The target is the transcriptional regulator MraZ from Pseudomonadota.

Target sequence: MAHFLGTHQNRLDAKGRVSVPAPFRALLKAQSSSQGPGISLVLRPSHQHPCIEAWPERAFQALAEPLERLDHFSEEHDDLAAALYADAYPVETDKEGRIVLPDSLVGHAGLTEAVVFMGLGKTFQIWEPQAAERRRAEARERARERRFTLPGSAPLPGSAS

Starting minibinder: SSPQRLLRRLRDALEEFFDLSDPEARQIYEDFEAAAREIQRDGPGLPDRELRRRLAAAFFHYMKYYLRSQS

The predicted pose of the binder on its target:
Amino acid sequence: MAHFLGTHQNRLDAKGRVSVPAPFRALLKAQSSSQGPGISLVLRPSHQHPCIEAWPERAFQALAEPLERLDHFSEEHDDLAAALYADAYPVETDKEGRIVLPDSLVGHAGLTEAVVFMGLGKTFQIWEPQAAERRRAEARERARERRFTLPGSAPLPGSAS
Amino acid sequence: SSPQRLLRRLRDALEEFFDLSDPEARQIYEDFEAAAREIQRDGPGLPDRELRRRLAAAFFHYMKYYLRSQS
Repeated sequence: MAHFLGTHQNRLDAKGRVSVPAPFRALLKAQSSSQGPGISLVLRPSHQHPCIEAWPERAFQALAEPLERLDHFSEEHDDLAAALYADAYPVETDKEGRIVLPDSLVGHAGLTEAVVFMGLGKTFQIWEPQAAERRRAEARERARERRFTLPGSAPLPGSAS
Repeated sequence: SSPQRLLRRLRDALEEFFDLSDPEARQIYEDFEAAAREIQRDGPGLPDRELRRRLAAAFFHYMKYYLRSQS
């Protein structure tokens, strides 16, 4: 299955609209059950990073599957529904392939004039450009230090000096 | 609807949905367990509703990493 790949930068206009990159629109449409003219997706705030998570319709349904197995009247169902749905925004592209980003998500991600679409395989994220660069640098650093240890390999230059 | 009952249900769901023979999936499961322990450690002084909210948020956080890890 094709994946959301790479990074793509586009302008955010004064009304909060941004063009979804064409390769991402193709993937969203291929995964949509809707036959309408717009391409649907679900946007949510990331609670770990200052970004917007973007979920194709089928990926969001998969994320929700444990919720569908619960008794709909149980408090556990309500806890999961609140965690998943309360800050989720279904959006749809217009004929030009643009989506309107909800103001709360624009504020959460600190968006102003430009955004970066960052592919993560089955989903993608929408970031402020400098925050995206910081995140990628942090992720590379954490991958190198996964095993370890803060001191593990204090670099010889650091420890020698 | 105690935080402990919710956590038990969340563990059962992850054990059912994850292929824990895959080392990456097992690491994600272990990361969820660590996050759950931190939430409960920070929990004295928090209402049960807030602890449940945090546990549910952590659950979906690690569910999304699992789903992204599948081809």

All structures and changes in binding described here are computed predictions, not measurements.

The first round pairs R52->P with F60->M in the binder's third helix. R52 forms a salt bridge with target D79, and F60 rests among target L63, L80, A83 and L84. Relative to the start, predicted affinity is lowered sharply, and no reliable bound arrangement emerges. Proline may disturb the helix and methionine may fill the hydrophobic patch poorly, but their effects cannot be separated.

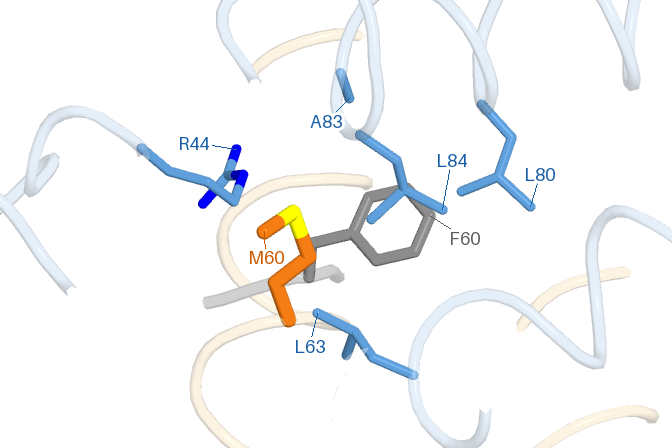
F60->M near target L63, L80, A83 and L84, with the old side chain gray, the new one orange and target residues blue. In every panel, a dashed line is a polar contact in that particular model; the discussion ignores those that don't recur across predictions.

Round two tries L6->Y in the binder's first helix, where leucine lies against target E76 and D79. The substitution makes the modelled interaction weaker. The binder's placement becomes uncertain, perhaps because the ring is too bulky for this spot.

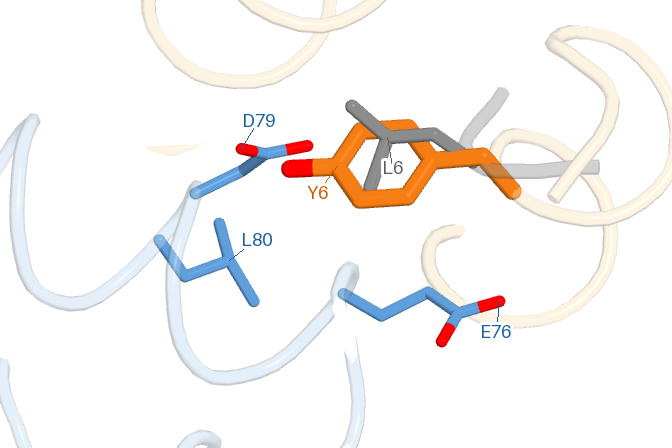
L6->Y beside target E76, D79 and L80.

The binder's terminal S71 only grazes target K122. Under S71->D, predicted binding is essentially unaffected. Aspartate brushes target M1 and K122 without forming a salt bridge, and contacts gained elsewhere bring no clear benefit.

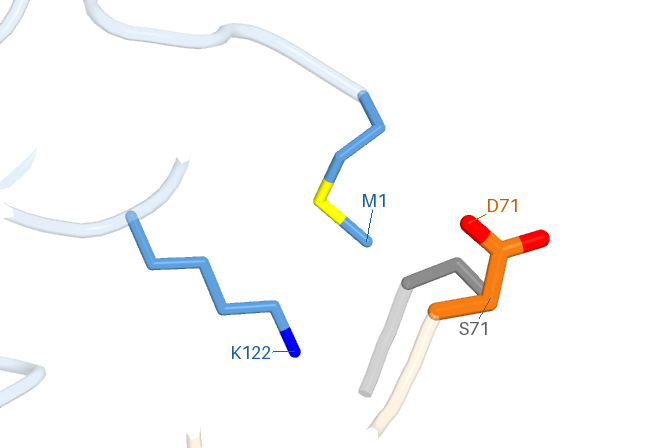
S71->D with target M1 and K122.

Binder F17, in the first helix, lies across target E65, P66 and R69. For the F17->Y variant, the computed strength of binding persists. Tyrosine keeps that packing and adds hydrogen bonds to target R69 and the E65 backbone, which may merely replace bonds to water.

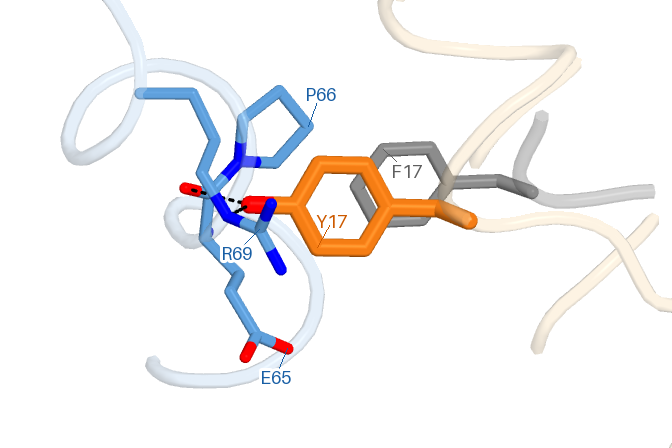
F17->Y against target E65, P66 and R69.

Round five makes S71->Q at the binder's tip, where serine skims target K122. Incorporating it is not expected to alter affinity. Glutamine makes only glancing contact with target H3 and K122, probably too little to matter.

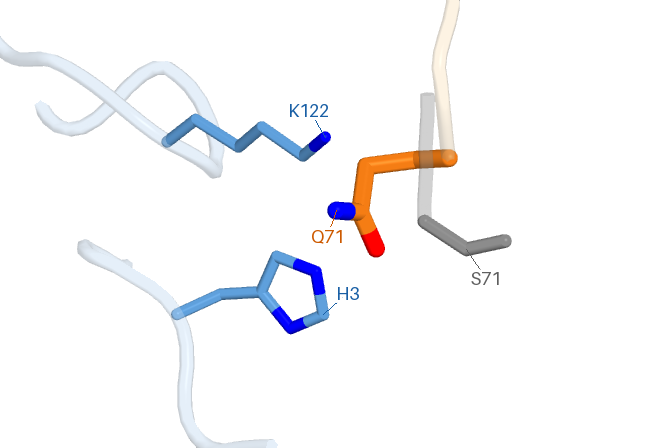
S71->Q near target H3 and K122.

In the third helix, binder K64 forms a salt bridge with target E53 and leans on target W55 and L63. If K64->Y is tested, it is predicted to come out behind the starting design. No dependable complex is modelled. Tyrosine probably cannot replace lysine's combination of a flexible stem and a positive tip.

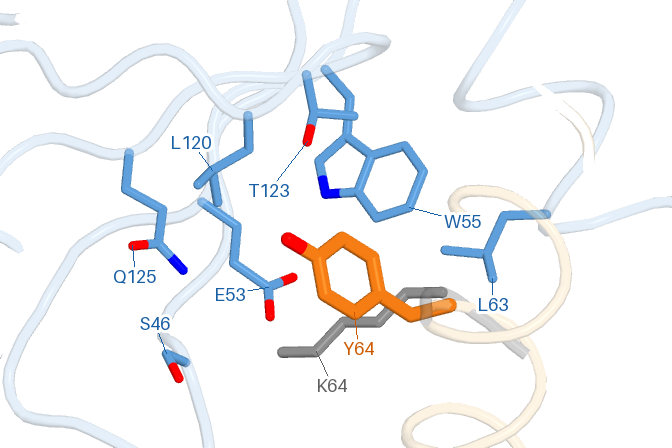
K64->Y among target residues including E53, W55 and L63.

Consider F60->G, which removes the binder's ring from target L63, L80, A83 and L84. Relative to the start, still the best design so far, predicted affinity is greatly lowered. The binder finds no convincing placement. Glycine likely leaves the hydrophobic patch uncovered and loosens the helix as well.

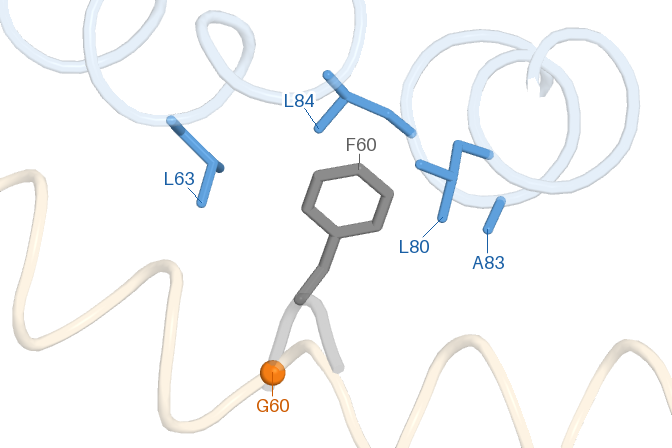
F60->G laid onto the earlier design's pose, with target L63, L80, A83 and L84.

Round eight introduces A57->I in the third helix, where alanine scarcely reaches target A83. The substitution makes the predicted interaction stronger and is carried forward. Isoleucine meets target H47 and F148, and the binder shifts, bringing its H61 against target F148 and its Y65 against target R146. The larger hydrophobic side chain appears to span a gap that alanine leaves open.

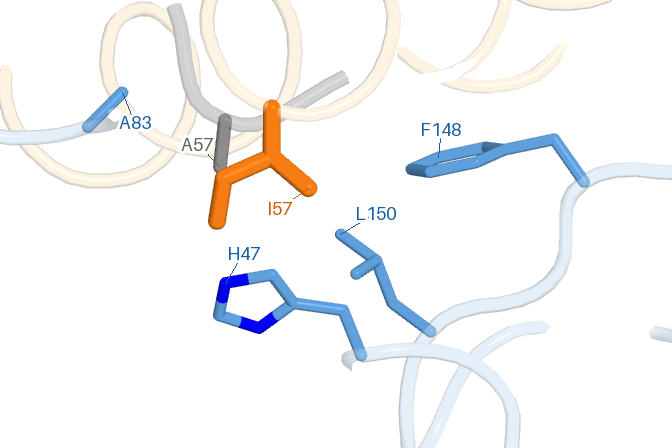
A57->I with target H47, A83, F148 and L150.

One turn along, binder H61 touches target Q48 and F148, and hydrogen bonds to Q48 and the target's R146 backbone. Under H61->I, modelled binding is better, and the substitution is kept. Isoleucine sits against target H47 and Q48. The binder shifts again, and its Y65 leaves target R146 to hydrogen bond with Q48. An aliphatic side chain may fit here more easily than histidine's polar ring.

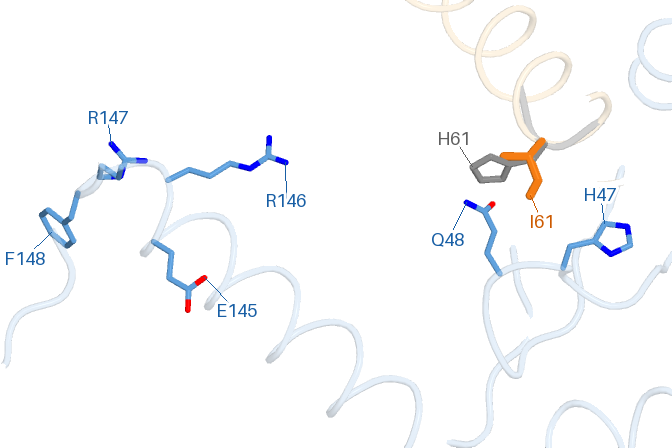
H61->I near target H47, Q48, R146 and F148.

Round ten combines R9->K and R68->M. In the first helix, R9 now forms a salt bridge with target E76, while R68, in the third, just skirts target L120, K122 and Q125. For this variant, the predicted strength of binding grows, and both substitutions are kept. K9 touches E76 without the salt bridge, and M68 settles against target W55, K122 and T123. That new packing is a plausible cause, though neither substitution is tested alone.

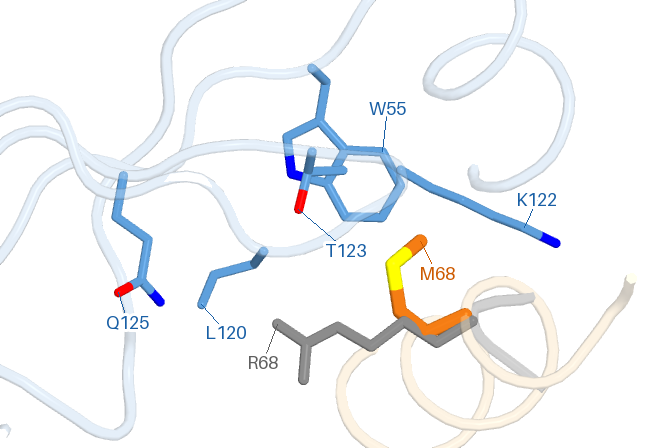
R68->M with target W55, L120, K122, T123 and Q125.

Binder A13, in the first helix, has only faint contact with target P66. Incorporating A13->L is expected to boost affinity, making this the best design so far. Leucine reaches target P66, R69 and L70, probably burying nonpolar surface that alanine is too short to cover.

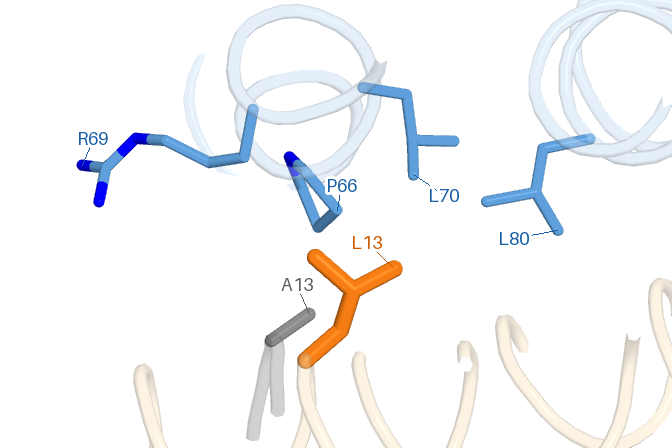
A13->L beside target P66, R69, L70 and L80.

Round twelve joins L13->M with A56->R. L13 touches target P66, R69 and L70, and A56, in the third helix, touches target L80. This pair is predicted to come out far behind the best design so far. M13 trades target R69 for L80, and R56 presses against target D79, L80 and A83. Binder E16 loses its salt bridge to R69, and binder L6 loses contact with D79. A large charged residue may crowd the hydrophobic patch, but methionine could share the blame.

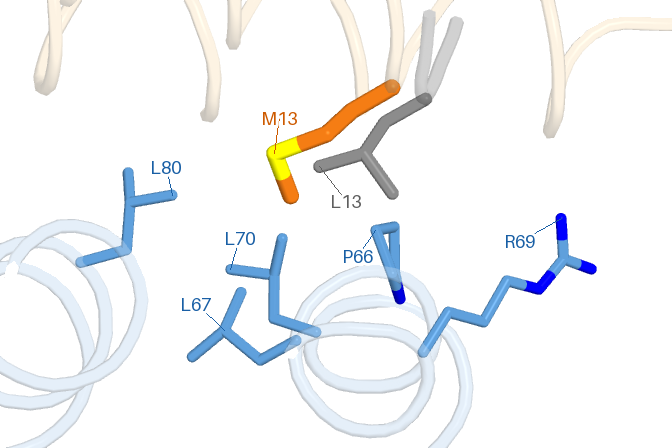
L13->M among target P66, L67, R69, L70 and L80.

Consider Y65->R, which replaces the third-helix tyrosine that hydrogen bonds to target Q48. Computed affinity is neither clearly raised nor lowered, so tyrosine stays. Arginine finds no lasting partner, and binder M63 loses contact with target P66. The hydrogen bond seems dispensable.

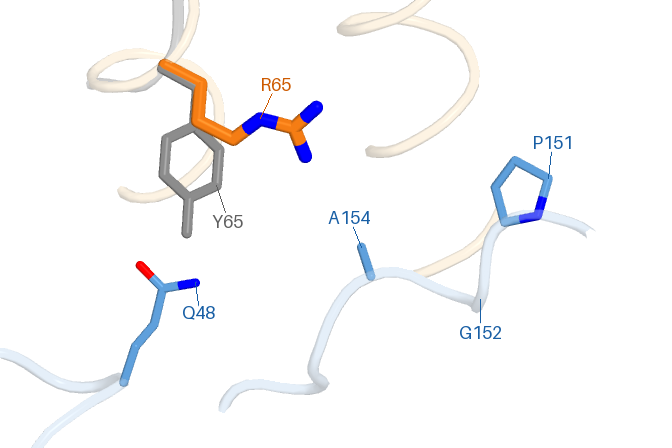
Y65->R with target Q48, P151, G152 and A154.

Round fourteen makes Q70->R and S71->Q in the binder's tail. Q70 has a backbone hydrogen bond with target K122, which S71 brushes. The pair makes the modelled interaction neither stronger nor weaker and is not kept. Both contacts remain, consistent with a backbone bond that depends little on the side chain.

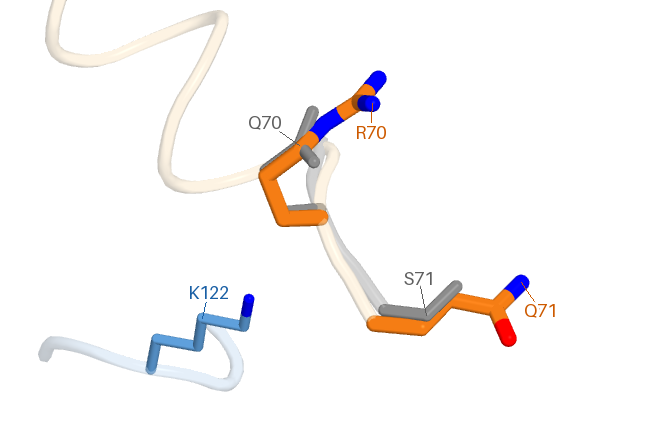
Q70->R and S71->Q beside target K122.

Next come L13->Y and Y62->N. L13 lies against target P66, R69 and L70, while Y62, in the third helix, has no stable target contact. Under this pair, predicted binding is worse. Y13 hydrogen bonds to target E65 but loses L70, and binder F17 comes away from target E65 and P66. The new ring may displace its neighbors, or asparagine may weaken the binder's helix.

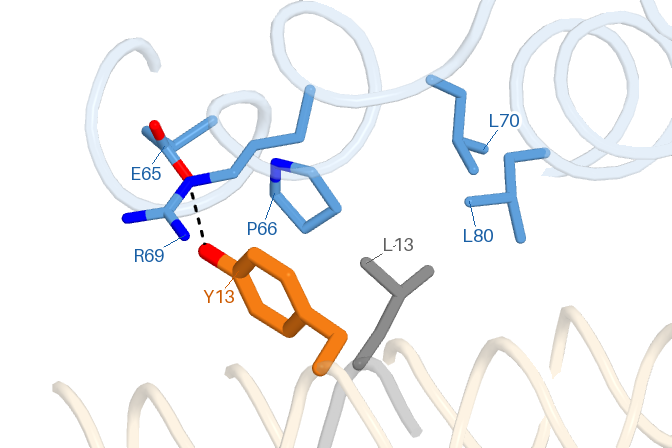
L13->Y near target E65, P66, R69 and L70.

In the best design so far, binder I61 rests on target Q48. For the I61->R variant, the expected strength of binding holds, and isoleucine stays. Arginine also lies against Q48, perhaps using its aliphatic stem. The earlier gain here may therefore owe more to replacing histidine than to isoleucine in particular.

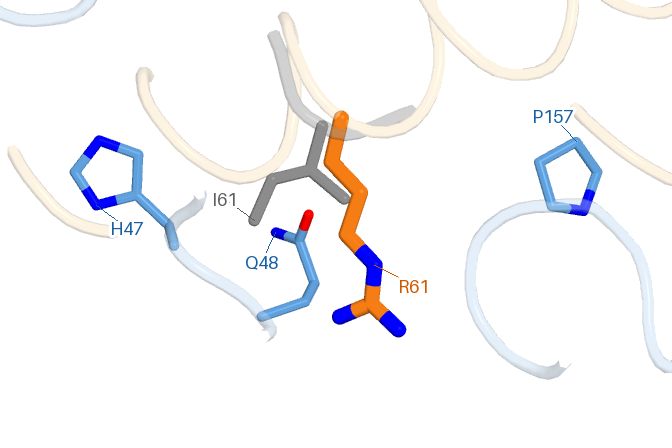
I61->R with target H47, Q48 and P157.

Round seventeen tries R52->L, replacing the arginine that pairs with target D79. Incorporating it is not predicted to alter affinity, and R52 stays. Leucine still touches D79, so the salt bridge looks optional. This suggests that the first round's loss comes from proline itself, F60->M or both, rather than from the missing charge.

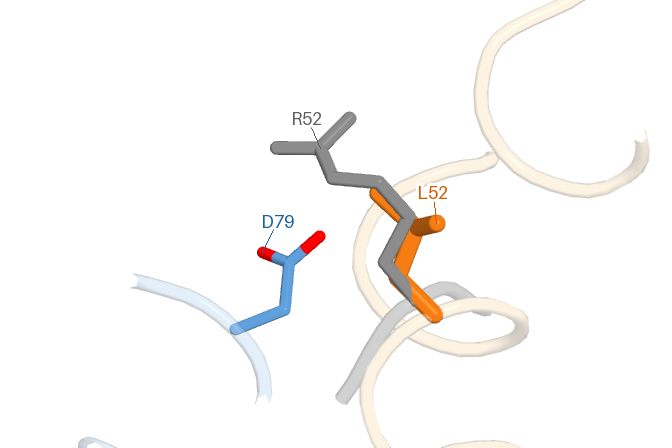
R52->L beside target D79.

Binder R54, in the third helix, has no consistent partner on the target. If R54->M is tested, it is expected to come out level with the best design so far, and it is not kept. Methionine does not engage the target either, which likely explains the result.

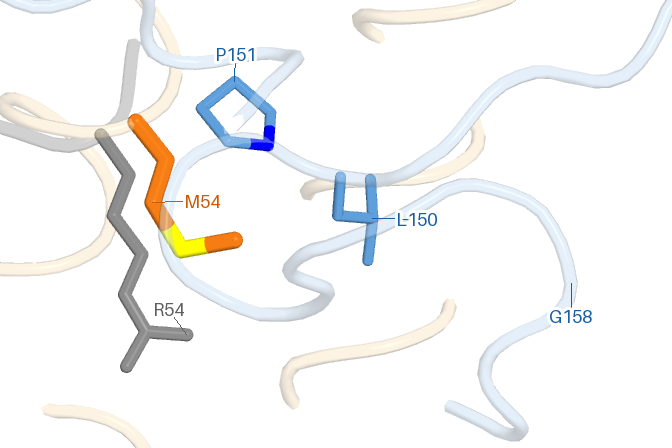
R54->M with target L150, P151 and G158.

The best design overall comes from round eleven and carries R9->K, A13->L, A57->I, H61->I and R68->M. It is predicted to bind far better than the start, with a confidently modelled interface.

Final sequence: SSPQRLLRKLRDLLEEFFDLSDPEARQIYEDFEAAAREIQRDGPGLPDRELRRRLAIAFFIYMKYYLMSQS

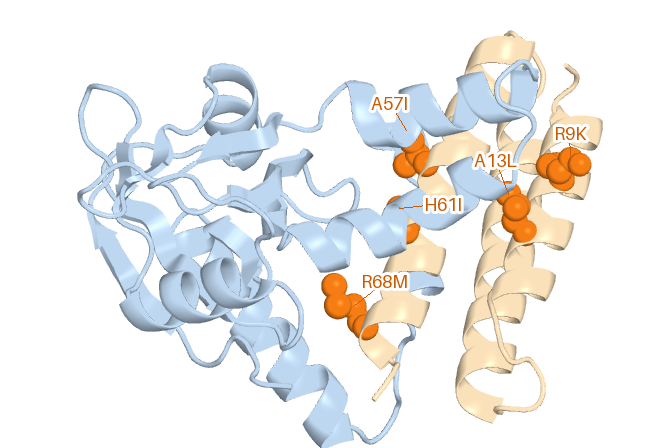
The whole final complex, with the target pale blue, the binder pale orange and side chains that differ from the start as orange spheres.

Against MraZ, the predictions favor a hydrophobic center with close packing around it. Binder F60 supplies a large ring for target L63, L80, A83 and L84, supported by binder L10, A56, F59 and M63. Around that center, they favor leucine at binder position 13 for target P66, R69 and L70, and isoleucine at 57 for target H47. Position 61 takes isoleucine or arginine against target Q48, and 17 takes phenylalanine or tyrosine. Methionine at 68, against target W55, is favored together with lysine at 9. Binder K64 is best left paired with target E53, and binder L6 beside target E76 and D79.

The predictions disfavor glycine at binder position 60 and tyrosine at 6 or 64, along with the pairs R52->P with F60->M, L13->M with A56->R, and L13->Y with Y62->N. They are largely indifferent to leucine at 52 and to the substitutions tried at 54, 65, 70 and 71. On the whole, they reward well-fitted nonpolar contact more than extra polar bonds at the rim.